Side-chain recognition between a minibinder and a Bacteroides DUF6984 protein

The target, a DUF6984 domain-containing protein from Bacteroides: MRHPTALEIQLLEELICRSHNTFPLNWKSNLLVSDLSDGGMGSLALHPHGIDDYKEHHWGSQASDCLFDDIDGITVVASLYLDEKGELYELDIWKTNWNPLIDIPITYRDV

The starting minibinder, 94 residues long: SEEIRQERKQISRVKFEYALLDFYGDVDTIVGSMEKEFEFRFGLEGNPKYDEVVKPFKDKLTELLNSGTLTEETAVAAFDEFFDKAYDIYEAQQ

A model of the two together, with the target as the first chain:
């Protein structure tokens, strides 16, 4: 587990804002992340309580999504998933040509 | 639950449809994209039961392509069957 980068936090803030869910105001301070083995597209397991208990949680729903373009111009879909209790579970980053992500930008658009 | 299965199937179906359009005629690449998705998301890499599910899916897409009947509709029908079988294996691991 590691701390999220500033750009990962900014993307998560956007996805939380787009969702119809309410999260604790301090969600950033306790959040740790783990890289998922997705071929370098940047998907993350989310640990909202800073505990490595991801295996104890189960996928519940998609809270929101957005689009951005990678530096190479390829469209990327970012999706926020919650567990069955409605807690932060996963950031899915799907680059639509299935190649590794180069960078997360600071602006996003609707799916 | 059945509701969760259907939501996850719909999400994966969108990715499959994108791969089908981008790589049309290249069944190996289309199926390879779905294999990556299922291996990382559902932890199915190296599971012999999953390997037995992937082959019929690839064979069905190849059959449809060779007979000139591979459309979004026929491909999605094959994908939906593949998804349900792969998801059954995933649920059995939980």
């Amino acid at each position: 587990m590691r701390h999220p980068t500033a750009l990962e936090i900014q993307l998560l803030e956007e996805l939380i804002c787009r969702s119809h869910n309410t999260f604790p105001l301090n969600w950033k301070s306790n959040l740790l992340v783990s890289d998922l083995s997705d071929g370098g597209m940047g998907s993350l397991a989310l640990h909202p309580h800073g505990i490595d208990d991801y295996k104890e949680h189960h996928w519940g729903s998609q809270a929101s999504d957005c689009l951005f373009d990678d530096i190479d111009g390829i469209t990327v879909v970012a999706s926020l998933y919650l567990d069955e209790k409605g807690e932060l579970y996963e950031l899915d980053i799907w680059k639509t040509n299935w190649n590794p992500l180069i960078d997360i930008p600071i602006t996003y658009r609707d799916v | 639950s059945e509701e969760i299965r259907q939501e996850r199937k719909q999400i994966s179906r969108v990715k499959f449809e994108y791969a089908l359009l981008d790589f049309y005629g290249d069944v190996d690449t289309i199926v390879g994209s779905m294999e990556k998705e299922f291996e990382f998301r559902f932890g199915l890499e190296g599971n012999p039961k999953y390997d037995e599910v992937v082959k019929p899916f690839k064979d069905k897409l190849t059959e449809l392509l060779n007979s000139g009947t591979l459309t979004e509709e026929t491909a999605v029908a094959a994908f939906d069957e593949f998804f349900d079988k792969a998801y059954d294996i995933y649920e059995a691991q939980q």

The site comprised strands bearing Gln62, Glu90, Asp92 and Trp94, and loops bearing Leu36 to Asp38, Trp59, Glu84 and Trp98. The binder met it with helix 1 (including positions 4 to 23) and helix 2 (including 33 to 41). Below, target residues take three-letter names, while binder residues are spelled out. All structures and effects on binding were computational judgments of a modelled interface, not measurements. Each round altered the template, the best design up to that point.

1. The first replacements were isoleucine 4 to alanine and glutamate 7 to histidine. Both original residues lay against Trp59; the isoleucine also met Glu84, and the glutamate hydrogen-bonded to the Gln62 backbone. The predicted outcome for binding was a steep decline. Both new residues still touched Trp59, but the other two contacts vanished, which probably loosened this end of helix 1.

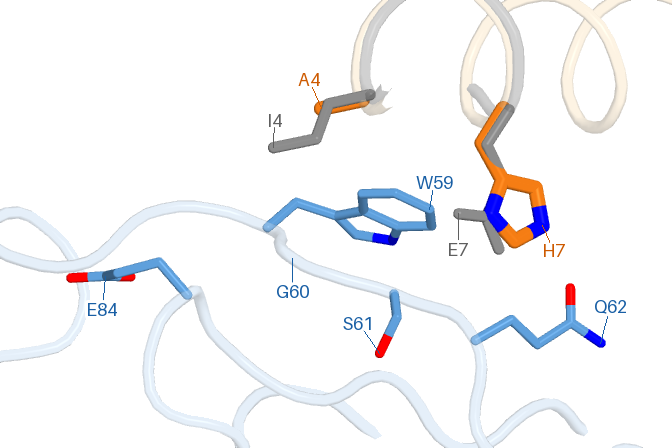
Isoleucine 4 to alanine and glutamate 7 to histidine near Trp59, Gln62 and Glu84, with old side chains gray, new ones orange and target residues blue. The close-ups each come from a single predicted structure, whose polar contacts are dashed; some don't hold up in repeat predictions, and the text doesn't count them.

2. This round changed arginine 8 to tyrosine, tyrosine 18 to asparagine and arginine 41 to histidine. Position 8 had rested on Trp59 and position 18 on Trp94 and Thr96, while 41 formed salt bridges with Glu90 and Asp92. The computed effect on binding was strongly negative. The binder adopted a different pose in which no new residue made firm contact, so the cost may have been shared.

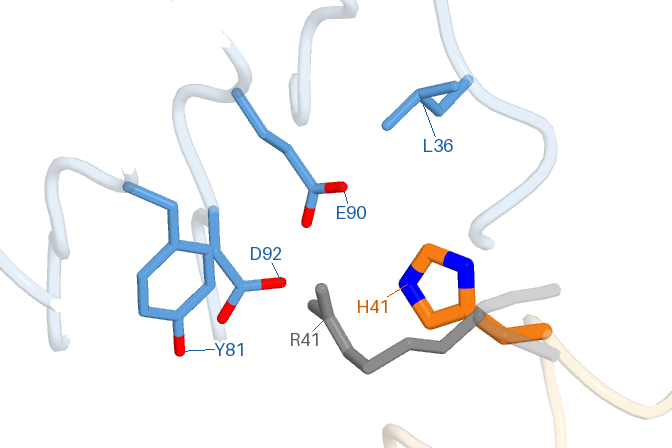
Arginine 41 to histidine beside Leu36, Glu90 and Asp92.

3. Arginine 8 to tyrosine, at Trp59, was paired with lysine 36 to valine, where the lysine had grazed Trp98. Compared with the template, the variant showed a loss of predicted affinity. The tyrosine kept contact with Trp59 and the valine met Asp38, but glutamate 37 now lay near Asp92. That repulsion, and the removal of two positive charges near an acidic site, were plausible causes.

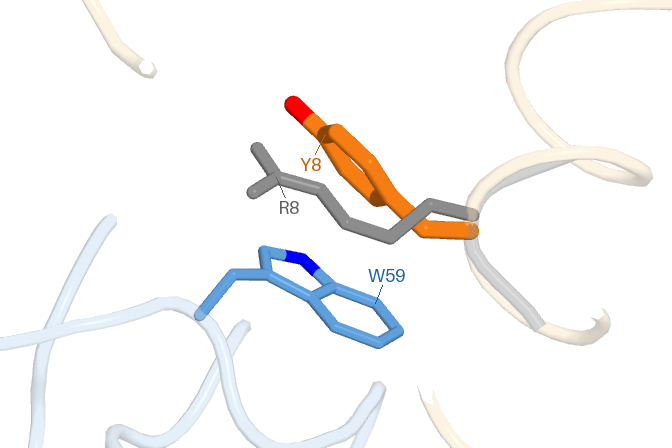
Arginine 8 to tyrosine beside Trp59.

4. Next came isoleucine 11 to glutamine, lysine 15 to arginine and phenylalanine 23 to lysine. The isoleucine had touched Trp59, the lysine Asp92 and Trp94, and the phenylalanine Trp98. The prediction made this set a loser by a wide margin. In a shifted pose, arginine 15 preserved the Asp92 salt bridge and glutamine 11 hydrogen-bonded to Gln62 and Tyr81, but lysine 23 found no lasting partner. New polar bonds apparently could not repay the lost packing against two tryptophans.

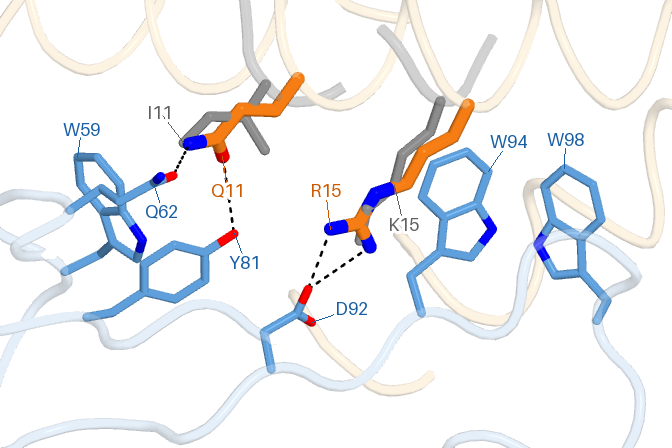
Isoleucine 11 to glutamine and lysine 15 to arginine among Trp59, Gln62, Tyr81, Asp92 and Trp94.

5. Helix 2 received serine 33 to methionine, at Trp98, and arginine 41 to alanine, at the salt bridges with Glu90 and Asp92. The modelled outcome for binding was essentially no change, and the template was retained. Methionine lay against Trp98, while alanine reached nothing. Either the bridges were worth little, as exposed ion pairs often are, or methionine offset their loss.

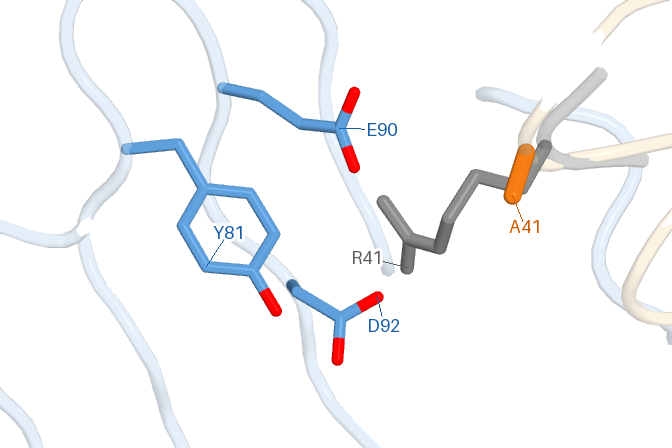
Arginine 41 to alanine near Tyr81, Glu90 and Asp92.

6. Glutamate 7 to tyrosine and isoleucine 11 to tyrosine replaced two neighbors of Trp59, the first also bonded to the Gln62 backbone. The predicted effect was about neutral, and the pair was not kept. Tyrosine 7 hydrogen-bonded to Gln62 and Tyr81, while tyrosine 11 bonded to Asp92 and leaned on Trp94. Contacts with Glu84 and Ser43 lapsed elsewhere, perhaps cancelling any benefit.

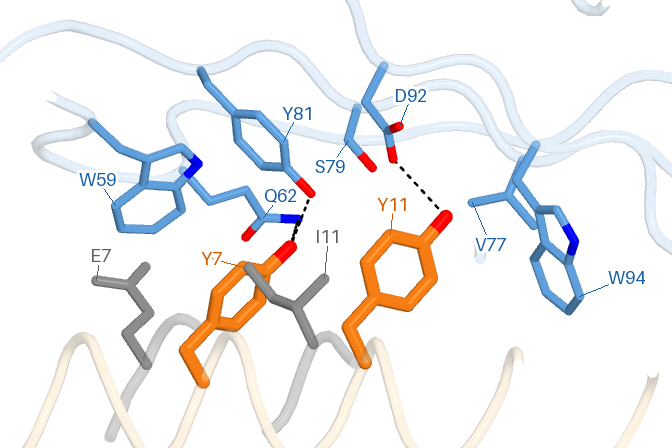
Glutamate 7 and isoleucine 11, each changed to tyrosine, near Trp59, Gln62, Tyr81, Asp92 and Trp94.

7. The replacements were tyrosine 18 to asparagine, aspartate 22 to leucine and phenylalanine 40 to glutamine. The tyrosine had covered Trp94 and Thr96, the aspartate had brushed Thr96, and the phenylalanine had lain across Leu36, Ser37, Asp38 and Ser43. Against the template, computed affinity fell sharply. The binder shifted, placing asparagine 18 by Asp65 and leucine 22 on Leu67, while positions 4 and 7 left Trp59. Glutamine 40 scarcely met its loop, suggesting that an amide substituted poorly for a broad ring.

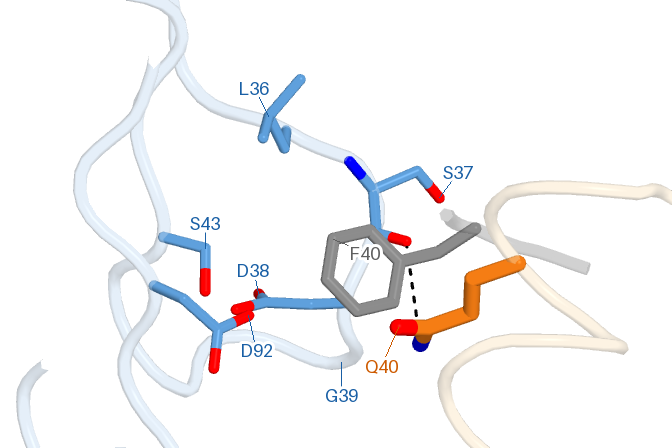
Phenylalanine 40 to glutamine beside Leu36, Ser37, Asp38 and Ser43.

8. Glutamate 7 to leucine and arginine 8 to lysine, both at Trp59, accompanied glutamate 37 to aspartate, at a position with no regular partner. The combination was a heavy loser for predicted binding. No reliable pose emerged, so contacts could not explain the result.

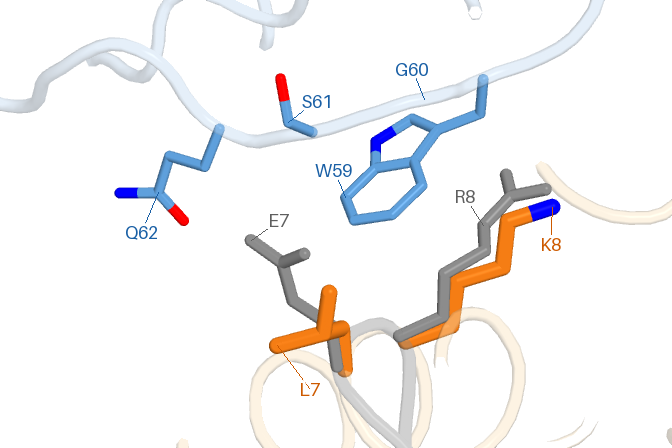
Glutamate 7 to leucine and arginine 8 to lysine near Trp59, Ser61 and Gln62.

9. Arginine 8 to lysine was combined with glutamate 17 to lysine and tyrosine 18 to leucine. The arginine had touched Trp59, the glutamate nothing consistently, and the tyrosine Trp94 and Thr96. The predicted outcome for binding was an improvement, and this design became the template. Lysine 8 stayed on Trp59 and lysine 17 remained free, while leucine 18 settled on Leu67 and Val77. Aspartate 22 gained hydrogen bonds to Thr75 and Thr96, although positions 23 and 33 lost their packing with Trp98. Matching leucine to an aliphatic patch was a likely benefit, though no replacement was tested alone.

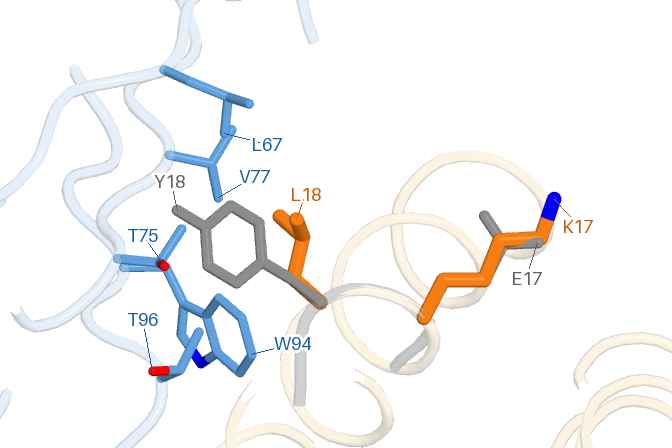
Tyrosine 18 to leucine and glutamate 17 to lysine, with Leu67, Val77, Trp94 and Thr96.

10. Helix 1 received glutamate 7 to proline, lysine 15 to leucine and alanine 19 to phenylalanine. The glutamate had contacted Trp59, Ser61 and Gln62, the lysine had bridged to Asp92 beside Trp94, and the alanine had skimmed Trp94 and Thr96. The effect on modelled binding was severely negative, and the binder could not be placed with confidence. Proline may have distorted the helix, and leucine could not have supplied the salt bridge.

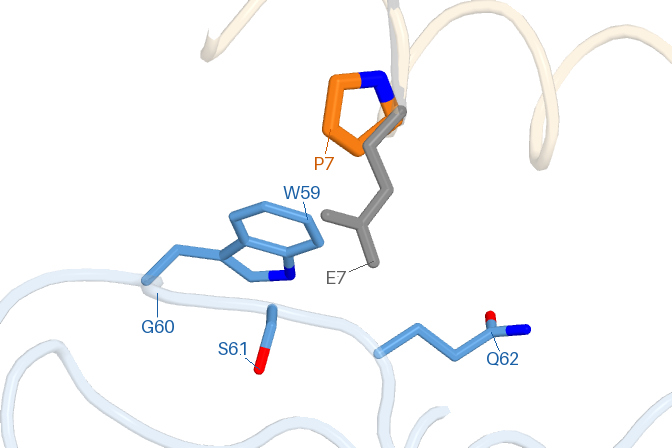
Glutamate 7 to proline near Trp59, Ser61 and Gln62.

11. Glutamate 7 to tyrosine, at Trp59, Ser61 and Gln62, was paired with glutamate 37 to methionine, at the fringe of Trp94 and Trp98. Relative to the template, the variant showed a large loss of expected affinity. Its pose was too uncertain to interpret. Tyrosine 7 had been tolerated in round 6, which cast suspicion on the methionine, although both the template and the companion replacement differed.

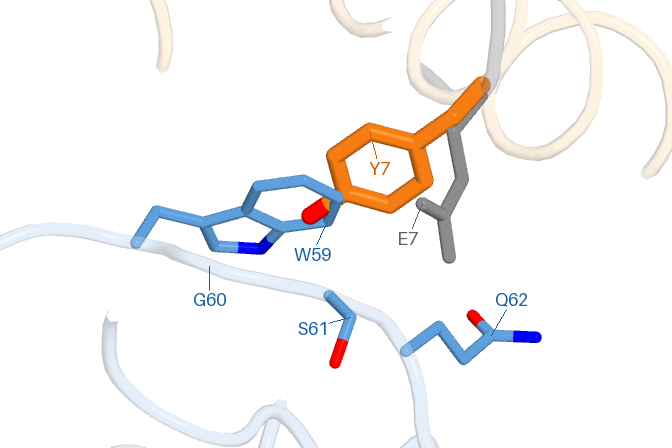
Glutamate 7 to tyrosine near Trp59, Ser61 and Gln62.

12. This round changed lysine 8 to methionine, at Trp59, and leucine 18 to tyrosine, at Leu67 and Val77. The pair was a predicted loser. Methionine still met Trp59, but the pose shifted: tyrosine returned to Trp94 and Thr96, the earlier Trp98 packing reappeared, and aspartate 22 lost both threonine bonds. This reversal of round 9 supported a preference for leucine 18, though the lost charge at position 8 may also have mattered.

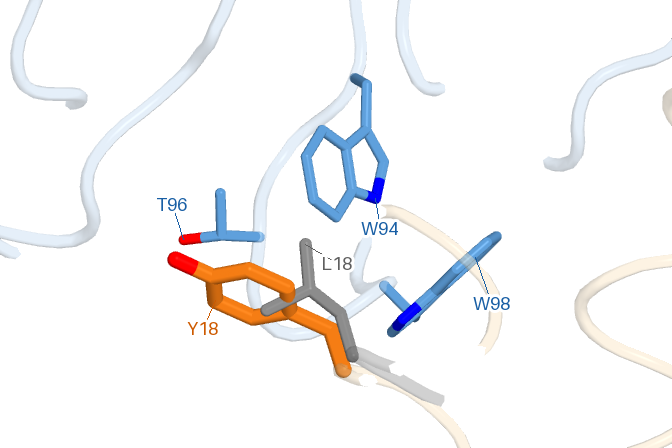
Leucine 18 to tyrosine with Trp94, Thr96 and Trp98.

13. The replacements were isoleucine 4 to lysine and glutamate 7 to histidine. Both old residues had touched Trp59, the glutamate also meeting Ser61 and the Gln62 backbone. The computed outcome for binding was an improvement, and both entered the template. Lysine 4 lay along Trp59, bonded to its backbone and formed a salt bridge with Glu84, while histidine 7 fitted against Trp59, Ser61 and Gln62. Methionine 34 and glutamate 37 gained contacts with Trp94. Since histidine had fared badly beside alanine 4 in round 1, on an earlier template, lysine's reach and charge probably contributed.

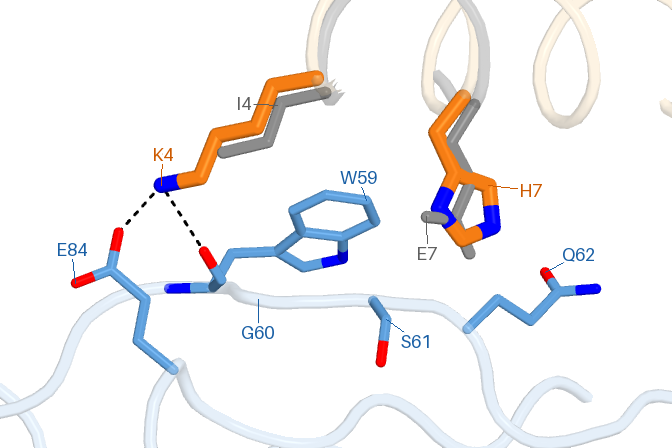
Isoleucine 4 to lysine and glutamate 7 to histidine among Trp59, Ser61, Gln62 and Glu84.

14. Lysine 8 to isoleucine, at Trp59, accompanied serine 33 to aspartate. The serine had hydrogen-bonded to the Thr96 backbone and, through its own backbone, to Trp98. The predicted effect was strongly negative, with no dependable pose. Aspartate lacks serine's donor hydroxyl and may have suited that loop poorly, but its share of the loss was unresolved.

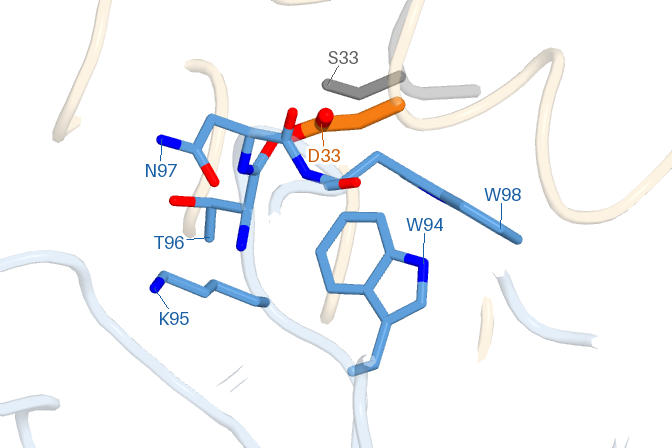
Serine 33 to aspartate beside Thr96, Asn97 and Trp98.

15. Next came lysine 4 to tyrosine, leucine 18 to glutamine and phenylalanine 40 to arginine. The lysine had engaged Trp59 and Glu84, the leucine Leu67 and Val77, and the phenylalanine Leu36 to Asp38 and Trp98. Compared with the template, predicted affinity dropped steeply. The new contacts were uncertain, but removing a salt bridge while making two nonpolar contact residues polar was a plausible cause.

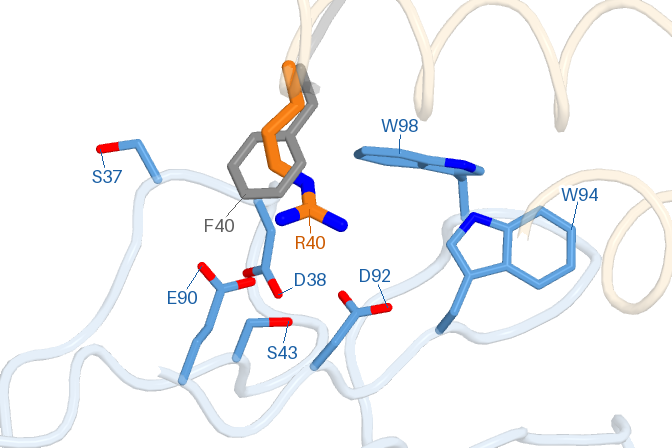
Phenylalanine 40 to arginine near Ser37, Asp38 and Trp98.

16. Helix 2 received glutamate 37 to glycine and phenylalanine 40 to isoleucine. The glutamate had lain against Trp94 and Trp98, hydrogen-bonding to the former, and the phenylalanine had spanned Leu36 to Asp38 and Trp98. The pair was a heavy loser in the prediction. Glycine hardly reached Trp98, isoleucine missed Leu36 and Ser37, and a shift in pose parted lysine 4 from Glu84. Smaller side chains, perhaps with a helix loosened by glycine, seemed to unsettle even distant contacts.

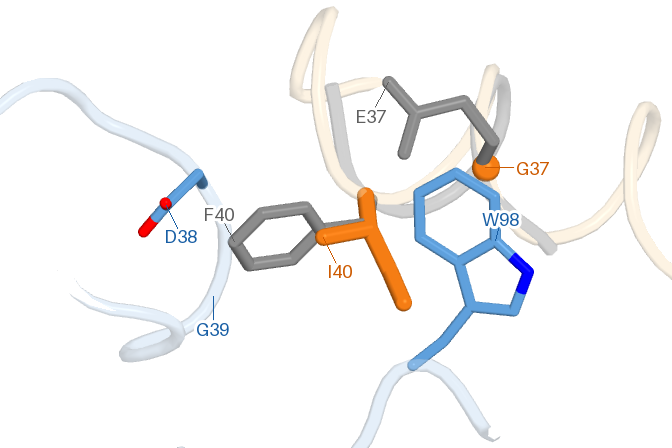
Glutamate 37 to glycine and phenylalanine 40 to isoleucine near Asp38, Gly39 and Trp98.

17. Lysine 8 to isoleucine, at Trp59, was paired with glutamate 37 to asparagine, at Trp94 and Trp98. The modelled outcome for binding was a decline. Isoleucine maintained the Trp59 contact, but asparagine only brushed its two tryptophans. Being one carbon shorter, it probably lacked the reach to accept the hydrogen bond from Trp94.

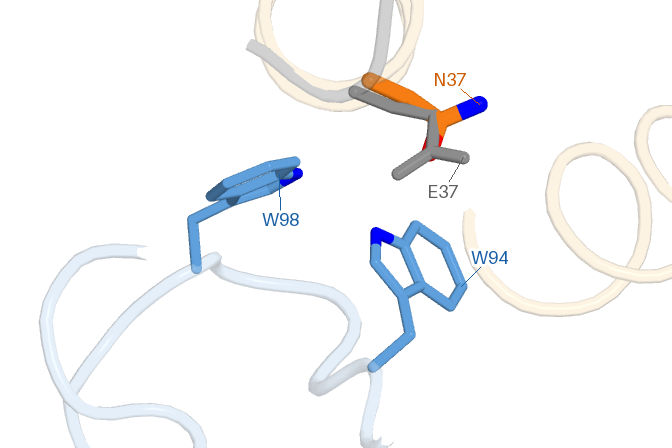
Glutamate 37 to asparagine beside Trp94 and Trp98.

18. Glutamate 37 to phenylalanine, at Trp94 and Trp98, accompanied arginine 41 to histidine, at the bridges with Glu90 and Asp92. The computed effect on binding was strongly negative, and no trustworthy pose was available to explain it. The phenyl ring may have crowded the tryptophans, while a short, mostly neutral histidine was unlikely to span both acids.

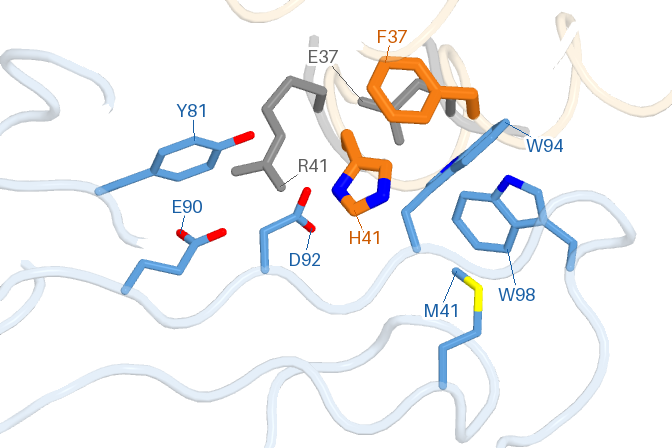
Glutamate 37 to phenylalanine and arginine 41 to histidine near Glu90, Asp92, Trp94 and Trp98.

The best design came from round 13. It carried isoleucine 4 to lysine, glutamate 7 to histidine, arginine 8 to lysine, glutamate 17 to lysine and tyrosine 18 to leucine. Its interface was modelled with confidence, and its predicted binding was far better than that of the starting design.

Its sequence: SEEKRQHKKQISRVKFKLALLDFYGDVDTIVGSMEKEFEFRFGLEGNPKYDEVVKPFKDKLTELLNSGTLTEETAVAAFDEFFDKAYDIYEAQQ

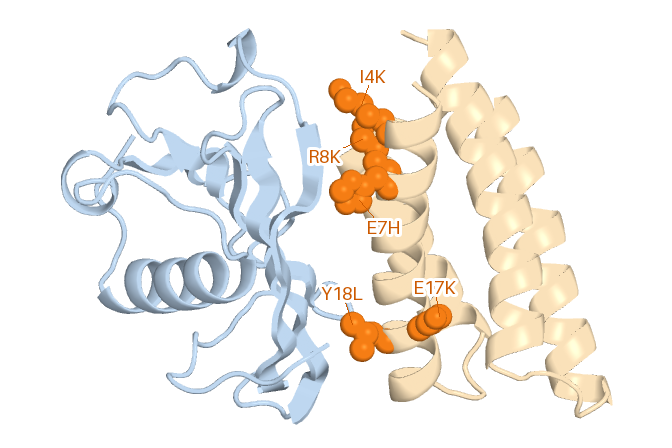
The final complex, with the target pale blue, the binder pale orange and side chains that differ from the start as orange spheres.

On helix 1, the predictions favored surrounding Trp59 with lysine 4, histidine 7, lysine 8 and isoleucine 11, the first also offering a positive charge to Glu84. Farther along, the preferred design had lysine 15 paired with Asp92, an aliphatic leucine 18 on Leu67 and Val77, and aspartate 22 hydrogen-bonded to Thr75 and Thr96. On helix 2, it kept a small hydroxyl at 33, a long hydrogen-bond acceptor at 37 for Trp94, and an aromatic ring at 40 for the Leu36 loop. Arginine 41 complemented Glu90 and Asp92, although alanine was tolerated there alongside methionine 33.

The predictions disfavored combinations that put polar residues at 18 or 40, replaced glutamate 37, removed the positive charge at 8 or 15, or introduced proline into helix 1. Because replacements always came in groups, each single-position preference remained an inference. Extra contacts alone did not ensure better predicted binding; the favored designs added them while keeping hold of Trp59, Asp92 and the Leu36 loop.